Target, a predicted hydrolase from Rhodobacterales (possibly a single domain): MQSKLSHIKHWVFDLDHTLYSPKIRLFDQIEVLMNTYLKKTLNVTQEKAVYLRKYYWEEYGTTLAGLMAEQHVDPKYYLEFVHNINLDNLEENSDLAAHINSLPGDKIIFTNGSRMHAVNVSKALGLYECFSEFYGTEDAMLIPKPQKKAFDTIFELSKINPKQAIMFEDDPRNLVEPFKMGMKTALIGDFLQTEYIHFNAPDLNTFFANELNG

Starting binder, a 65-residue minibinder: VEFLNPEEKDVKAAELEVYLAELQAQQAALKAQGYPEDSPEARAVRDAINDTHIEIRDVWYAGIL

This is the structural model for those sequences.
């Protein structure tokens, strides 16, 4: 364990594009299901569905938040519908499982997706047994990262001391609040030179090889 | 943010990756010329690089939440 991480007792992982590569294109499937949901639920054209997704995302931060504010939707059914995707392109990652299992303390998932999506993806990757808890947007009162309240809610539920925690994310905007809370921050997939990102790596296996074993 | 179909996403991301490579070359050139990393010139290129990474990411994520 590198000295920079010797104080870490809580390892917090984003799910999508952090535990697996965006090259798998799972989000293409989710996007199709989001459009299908809107067309059926609101009786709108494909073009209008795309417009509404953009409008809700810009005005409310997420499509679900916009649907909840302006329509009468069941958020549980929405999340089940849009995450009902094919996971056959995901492969078990035994090297990553070994890295995560070697970490001292708690390992958890914190995603803006549904809890069940986190479970299903983790099983397909062979990582399900590595994590003690799976927190979806349902657990954050449907409030998404990067909003402060999402982090406050999840870290209170999980009893995480941010000063003894690290956050792994593929979206740099989701690392600003963790940094302010005193967490270590790791950006996965991209590289940004900025004060609120402590580590950059192209993937988690590379991160662990460089920072824990190298 | 413009919502793109899968083929349009590939094209837009490739365009931004070319631009990113140009910015990275500018950054390397400034370093080779002895510009400090905190100089206005170096900061401007770094900020543009960071913005471009975020823009590439938004090609893939806009409207998916």
């Amino acid at each position: 364990m590198q000295s920079k991480l010797s104080h870490i007792k809580h390892w917090v992982f984003d799910l999508d594009h952090t535990l697996y590569s965006p090259k798998i294109r799972l989000f293409d499937q989710i996007e199709v299901l989001m459009n299908t949901y809107l067309k059926k639920t609101l009786n709108v054209t494909q073009e209008k569905a795309v417009y509404l997704r953009k409008y809700y995302w810009e005005e409310y931060g997420t499509t679900l938040a916009g649907l909840m504010a302006e329509q009468h939707v069941d958020p549980k059914y929405y999340l089940e519908f849009v995450h009902n995707i094919n996971l056959d392109n995901l492969e078990e990652n035994s090297d990553l499982a070994a890295h995560i299992n070697s970490l001292p303390g708690d390992k958890i998932i914190f995603t803006n997706g549904s809890r069940m999506h986190a479970v299903n993806v983790s099983k397909a990757l062979g990582l399900y047994e590595c994590f003690s808890e799976f927190y979806g947007t349902e657990d954050a009162m449907l409030i998404p990262k990067p909003q402060k309240k999402a982090f406050d809610t999840i870290f209170e539920l999980s009893k995480i001391n941010p000063k003894q925690a690290i956050m792994f994310e593929d979206d740099p905007r989701n690392l600003v609040e963790p940094f302010k809370m005193g967490m270590k921050t790791a950006l996965i997939g991209d590289f940004l030179q900025t004060e609120y990102i402590h580590f950059n790596a192209p993937d988690l296996n590379t991160f662990f090889a460089n920072e824990l074993n190298g | 943010v413009e919502f793109l179909n899968p083929e349009e996403k590939d094209v837009k991301a490739a365009e931004l990756e070319v631009y990113l490579a140009e910015l990275q070359a500018q950054q390397a050139a400034l370093k080779a010329q002895g510009y400090p990393e905190d100089s206005p010139e170096a900061r401007a290129v770094r900020d543009a690089i960071n913005d471009t990474h975020i823009e590439i990411r938004d090609v893939w994520y806009a409207g998916i939440l």

The binder's second helix ran past target Leu192, Asp170 and Arg173 toward His17 and Phe27. Its first helix faced target Arg25 and Glu31, and its two end loops lay near target Arg53, Lys54 and Trp57. All structures and outcomes here were computed, with none measured in an assay.

## Val1 to Thr

Binder Val1 rested on target Trp57, its backbone hydrogen-bonded to target Lys54. With Thr there, the mutant scored level with the starting design, which was kept. Thr only grazed the target, suggesting that the terminal contacts mattered little.

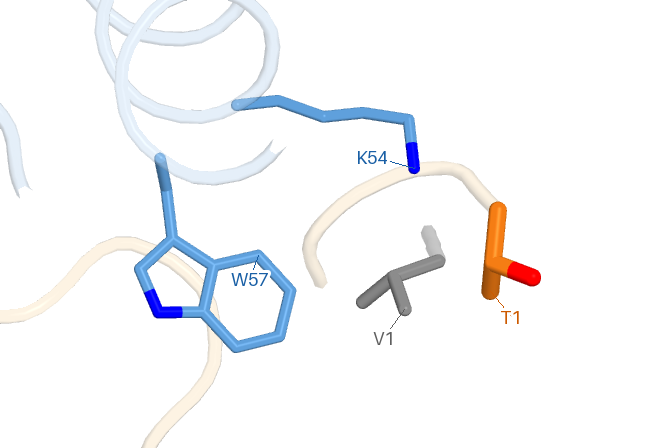
Val1 to Thr near target Lys54 and Trp57, with the old side chain gray, the new one orange and target residues blue. The close-ups each come from a single predicted structure, whose polar contacts are dashed; the text counts only contacts that most of the models share.

## Ala62 to Ser

Binder Ala62, replaced by Ser, also lay against target Trp57. The score was essentially unchanged, and the starting design stayed. Ser lost that contact but was presumably small enough to be tolerated.

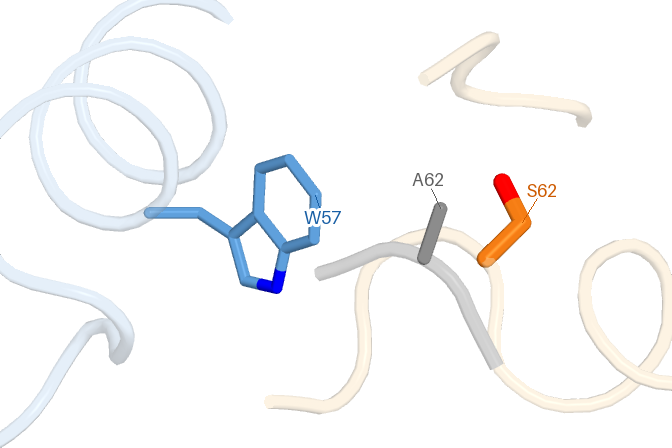
Ala62 to Ser beside target Trp57.

## Arg57 to Lys

Binder Arg57 formed a salt bridge with target Asp171 but sat near the like charge of target Arg173. The Lys mutant scored far above the start and became the best design so far. Lys paired with target Asp170 and Asp190 and hydrogen-bonded to the Asp170 backbone. Its compact charged tip probably suited this acidic cluster while avoiding repulsion from Arg173.

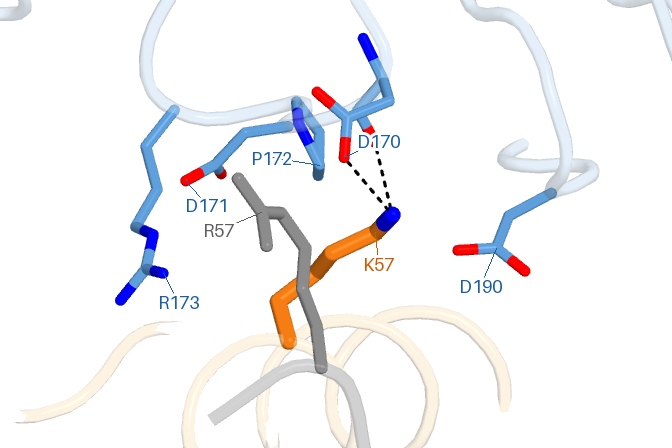
Arg57 to Lys among target Asp170, Asp171, Pro172, Arg173 and Asp190.

## Phe3 to Leu and Tyr61 to Phe

Binder Phe3 lay on target Arg53, Lys54 and Trp57. Binder Tyr61 touched target Phe27 and hydrogen-bonded to target Asp16, His17 and Asp170. This mutant scored above the best design so far, and both replacements were carried forward. Leu traded Trp57 for target Val50, while Phe nestled against target His17, Pro22 and Phe27. Burying a hydroxyl may have cost more than its hydrogen bonds repaid, though this pair alone could not assign credit.

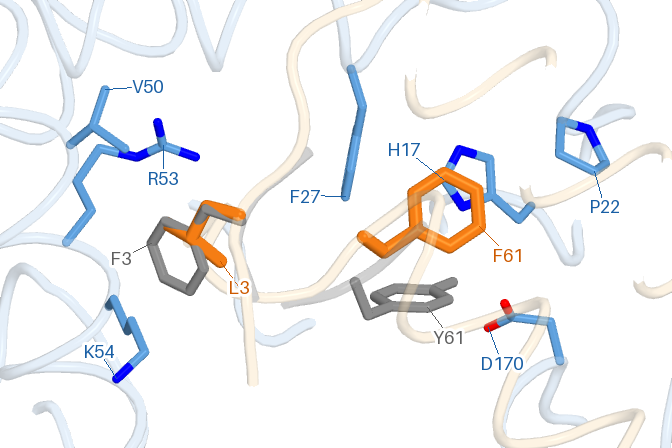
Phe3 to Leu and Tyr61 to Phe, with target His17, Pro22, Phe27, Val50, Arg53, Lys54 and Asp170.

## Asp10 to Glu

Binder Asp10, in the first helix, made a salt bridge with target Arg25. Lengthening it to Glu gave a mutant that scored above the best design so far and replaced it. The same bridge remained, so the contacts did not explain the gain; better reach or Glu's greater helix propensity might.

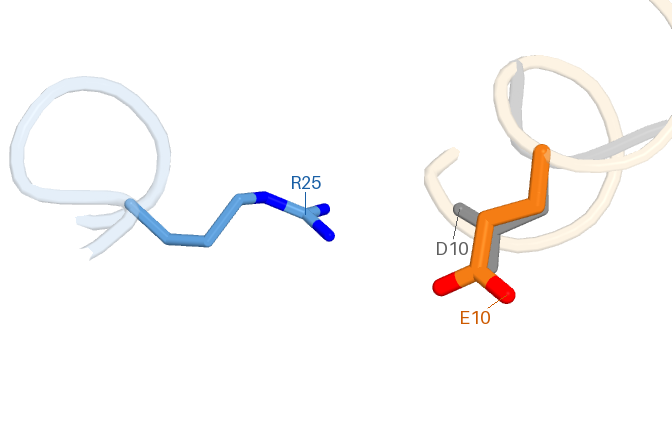
Asp10 to Glu facing target Arg25.

## Leu3 to Val and Ile64 to Lys

Binder Leu3 covered target Val50, Arg53 and Lys54, and binder Ile64 sat among target Phe27, Ile30, Glu31 and Met34. The mutant scored far below the best design so far. Val retained only Val50, and Lys gained a salt bridge to Glu31 but left Ile30 and Met34. Lost nonpolar packing at either position could have been responsible.

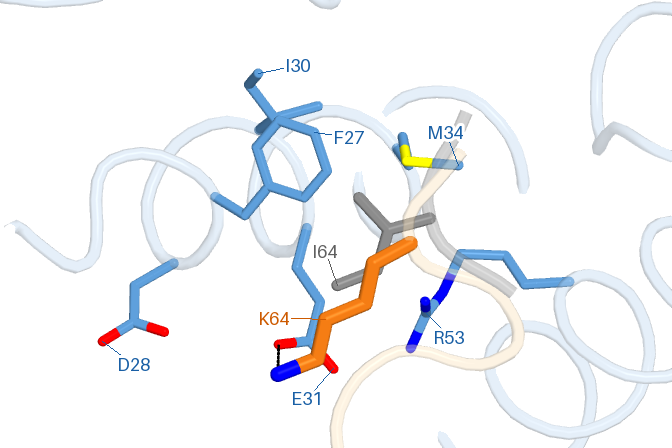
Ile64 to Lys with target Phe27, Asp28, Ile30, Glu31, Met34 and Arg53.

## Ile54 to Val and Phe61 to Met

Binder Ile54 touched target Pro172 and Leu192, and binder Phe61 met target His17, Pro22 and Phe27. Together the replacements scored below the best design so far. Val touched target Arg173 instead, and Met lost Pro22. Either may have filled its space less well.

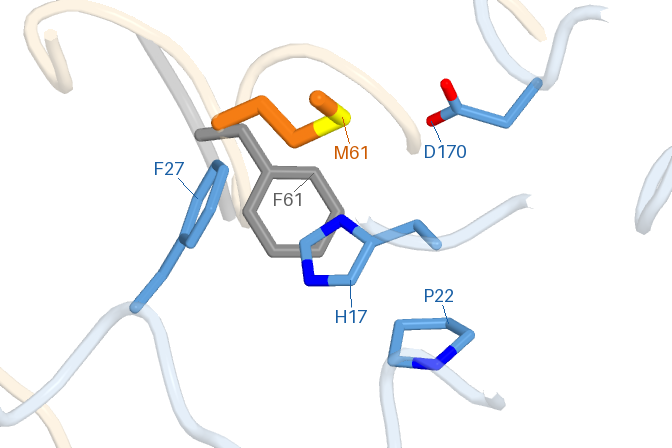
Phe61 to Met with target His17, Pro22, Phe27 and Asp170.

## Val1 to Met and Ala44 to Glu

Binder Val1 now contacted target Trp57 and Glu58, whereas binder Ala44 had no lasting target contact. The mutant scored on a par with the best design so far and was not kept. Met merely brushed the target and Glu made no steady contact, consistent with two permissive positions.

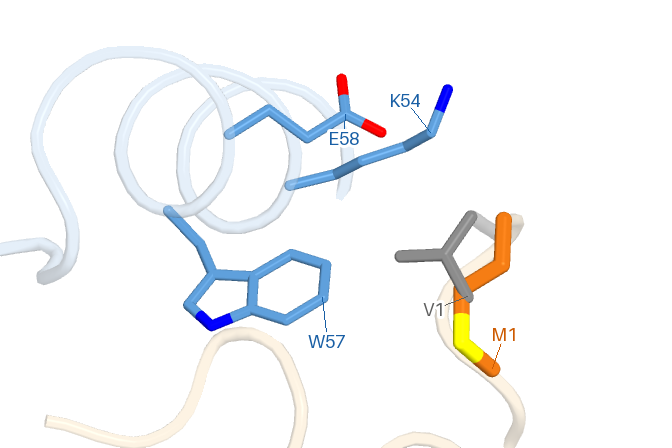
Val1 to Met near target Lys54, Trp57 and Glu58.

## Glu37 to Thr and Asn50 to His

Binder Glu37 skimmed target Gln193, while binder Asn50 lay on target Leu192 and hydrogen-bonded to the Gln193 backbone. This pair scored far below the best design so far. Thr had no steady contact, His bonded to target Tyr196 instead, and binder Gln27 and Arg46 both lost Gln193. The bulkier His plausibly disrupted this polar network, though it was never tested alone.

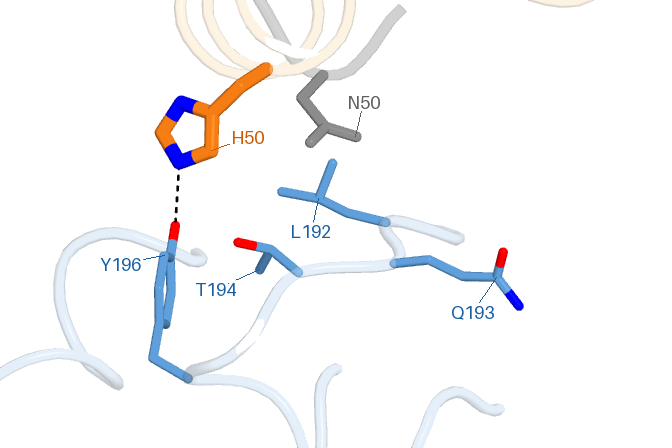
Asn50 to His with target Leu192, Gln193, Thr194 and Tyr196.

## Glu10 to Trp

Trp took the place of binder Glu10, the salt-bridge partner of target Arg25. The mutant scored far below the best design so far. Trp hardly reached Arg25, and binder Trp60 lost its contact with that arginine too. With Asp and Glu both able to bridge, this position appeared to need a negative charge.

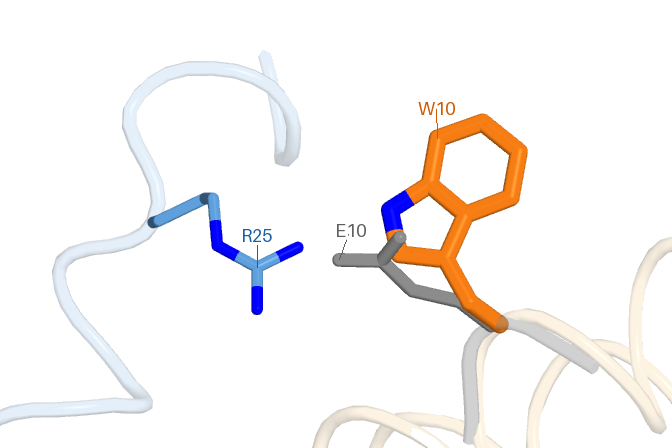
Glu10 to Trp facing target Arg25.

## Ile64 to Met and Leu65 to Val

Binder Ile64 occupied the patch around target Ile30 and Met34. Binder Leu65 touched target Ile30 and His83, with backbone bonds to target Thr63 and Leu64. The double mutant scored below the best design so far. Met lost Ile30 and Met34, while Val moved to target Thr62 and kept its backbone bond only to Thr63. Being hydrophobic was apparently not enough; shape seemed to matter at one or both positions.

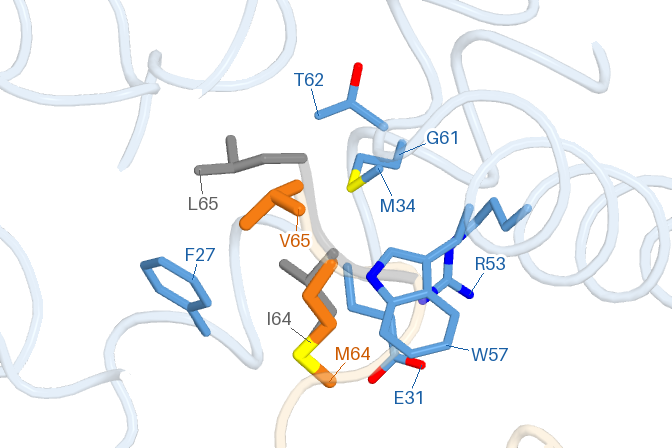
Ile64 to Met and Leu65 to Val, with target Phe27, Glu31, Met34, Arg53, Trp57, Gly61 and Thr62.

## Glu2 to Arg

Binder Glu2 only grazed target Lys54. Reversing its charge with Arg left the score about even, and the best design so far stood. Arg was equally peripheral, and binder Val1 lost its contacts at no evident cost.

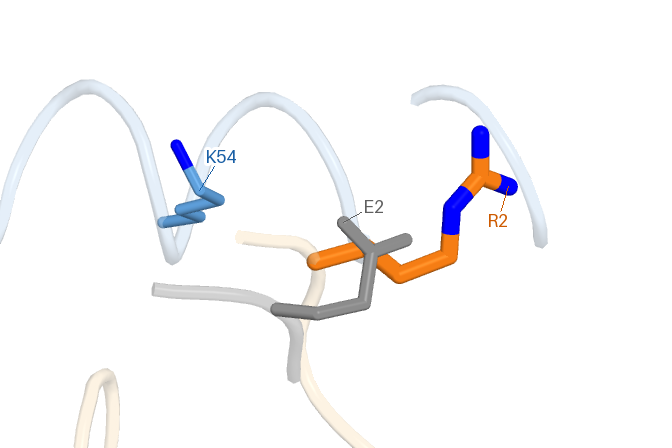
Glu2 to Arg near target Lys54.

## Ile54 to Pro

Binder Ile54 leaned on target Pro172 and Leu192 from within the second helix. The Pro mutant scored far below the best design so far. Like Val, Pro exchanged those contacts for target Arg173, and binder Arg46 and Asn50 also lost target Gln193. Proline cannot donate a helical hydrogen bond, so distortion probably compounded the lost packing.

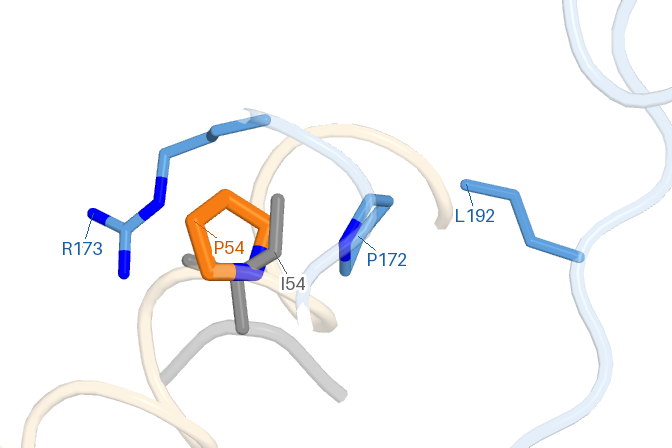
Ile54 to Pro with target Pro172, Arg173 and Leu192.

## Ala62 to Phe

Binder Ala62, against target Trp57, was enlarged to Phe. The mutant scored below the best design so far. Phe still touched Trp57, but binder Val1 and Asp58 no longer did. Since Ser had been tolerated, crowding was the likely cause.

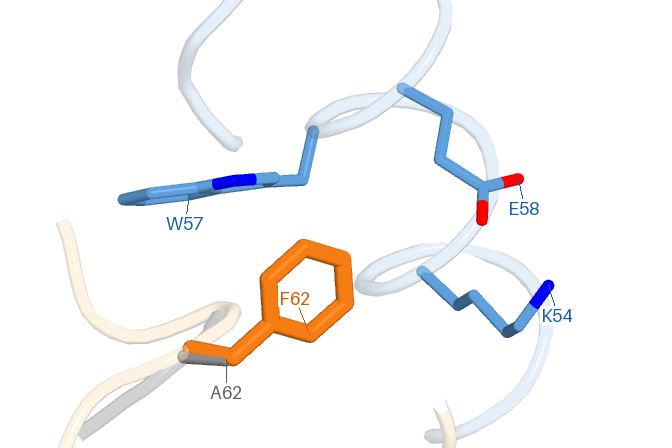
Ala62 to Phe with target Lys54, Trp57 and Glu58.

## Leu3 to Phe

Binder Leu3, on target Val50, Arg53 and Lys54, was returned to Phe. The mutant roughly tied with the best design so far, and Leu stayed. Phe kept those contacts and added target Trp57. The tie suggested that Tyr61 to Phe had supplied the earlier joint gain.

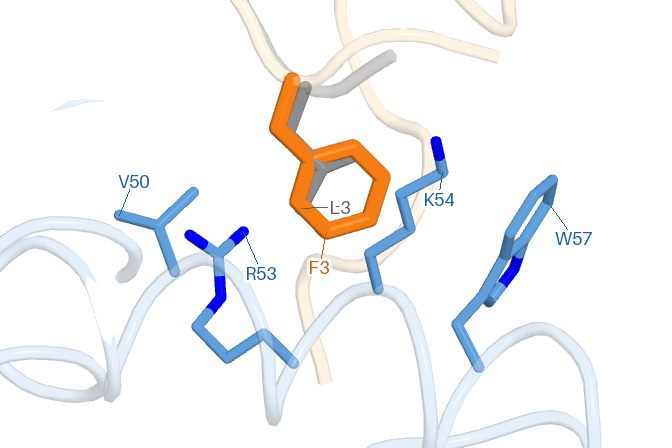
Leu3 to Phe with target Val50, Arg53, Lys54 and Trp57.

## Gly63 to Gln

The backbone of binder Gly63 hydrogen-bonded to target Arg53. With Gln there, the mutant scored far below the best design so far. Gln lay on target Trp57 without that bond, and binder Leu65 shifted off target His83. The loop may have needed glycine's small size or backbone freedom.

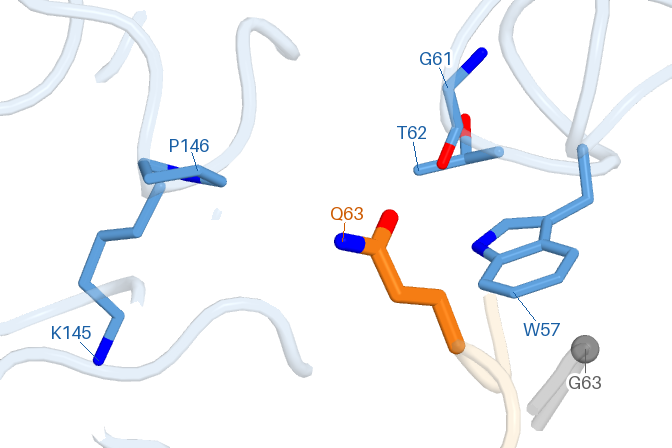
Gly63 to Gln, with the old binder laid onto the new pose, near target Trp57, Gly61, Thr62, Lys145 and Pro146.

## Val1 to Phe and Phe61 to Asp

Binder Val1 touched target Trp57 and Glu58, and binder Phe61 lay against target His17, Pro22 and Phe27. The mutant scored below the best design so far. Phe1 made only glancing contact, while Asp61 kept just Phe27 and approached the like charge of target Asp170. Given the earlier tolerance at position 1, Asp was the likelier cause.

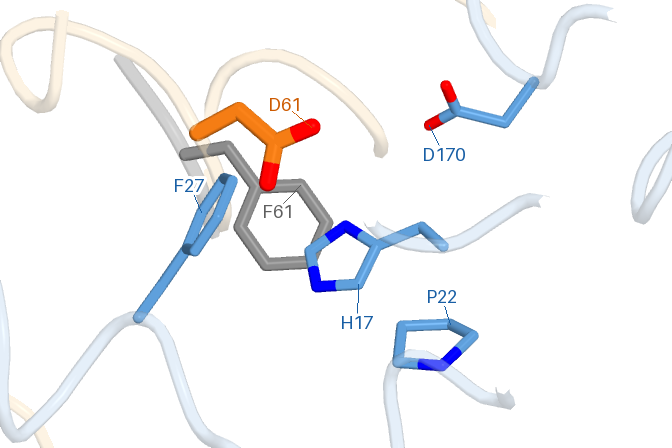
Phe61 to Asp with target His17, Pro22, Phe27 and Asp170.

## What the predictions favored

The best design overall combined Phe3 to Leu, Asp10 to Glu, Arg57 to Lys and Tyr61 to Phe. It scored far above the start, with a confidently predicted interface.

Final sequence: VELLNPEEKEVKAAELEVYLAELQAQQAALKAQGYPEDSPEARAVRDAINDTHIEIKDVWFAGIL

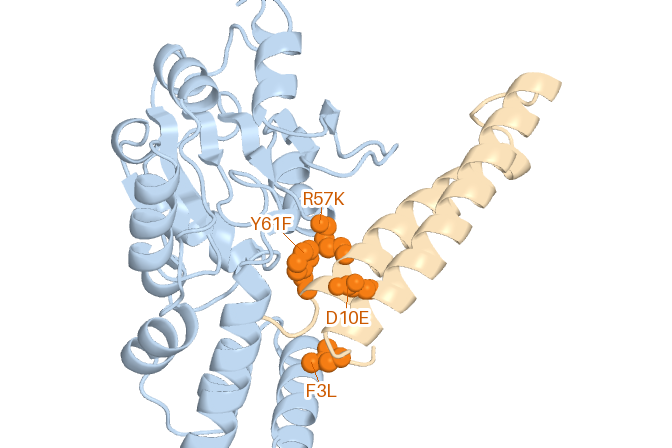
The final complex, with the target pale blue, the binder pale orange and side chains that differ from the start as orange spheres.

The predictions favored Lys at binder position 57 for the acidic cluster around target Asp170, Glu at 10 for target Arg25, and a small residue at 62 beside target Trp57. They also favored keeping Gly63 and Ile54. Paired replacements pointed, less directly, to Phe61 against target His17, Pro22 and Phe27, Asn50 at the target Gln193 backbone, and Ile64 and Leu65 around target Ile30. Binder position 3 accepted Leu or Phe, and positions 1, 2 and 44 appeared permissive.

The replacements to avoid, by the same predictions, were proline at binder position 54, bulk at 62 or 63 and loss of the acid at 10, and probably also charge at the largely nonpolar contacts of 61 and 64.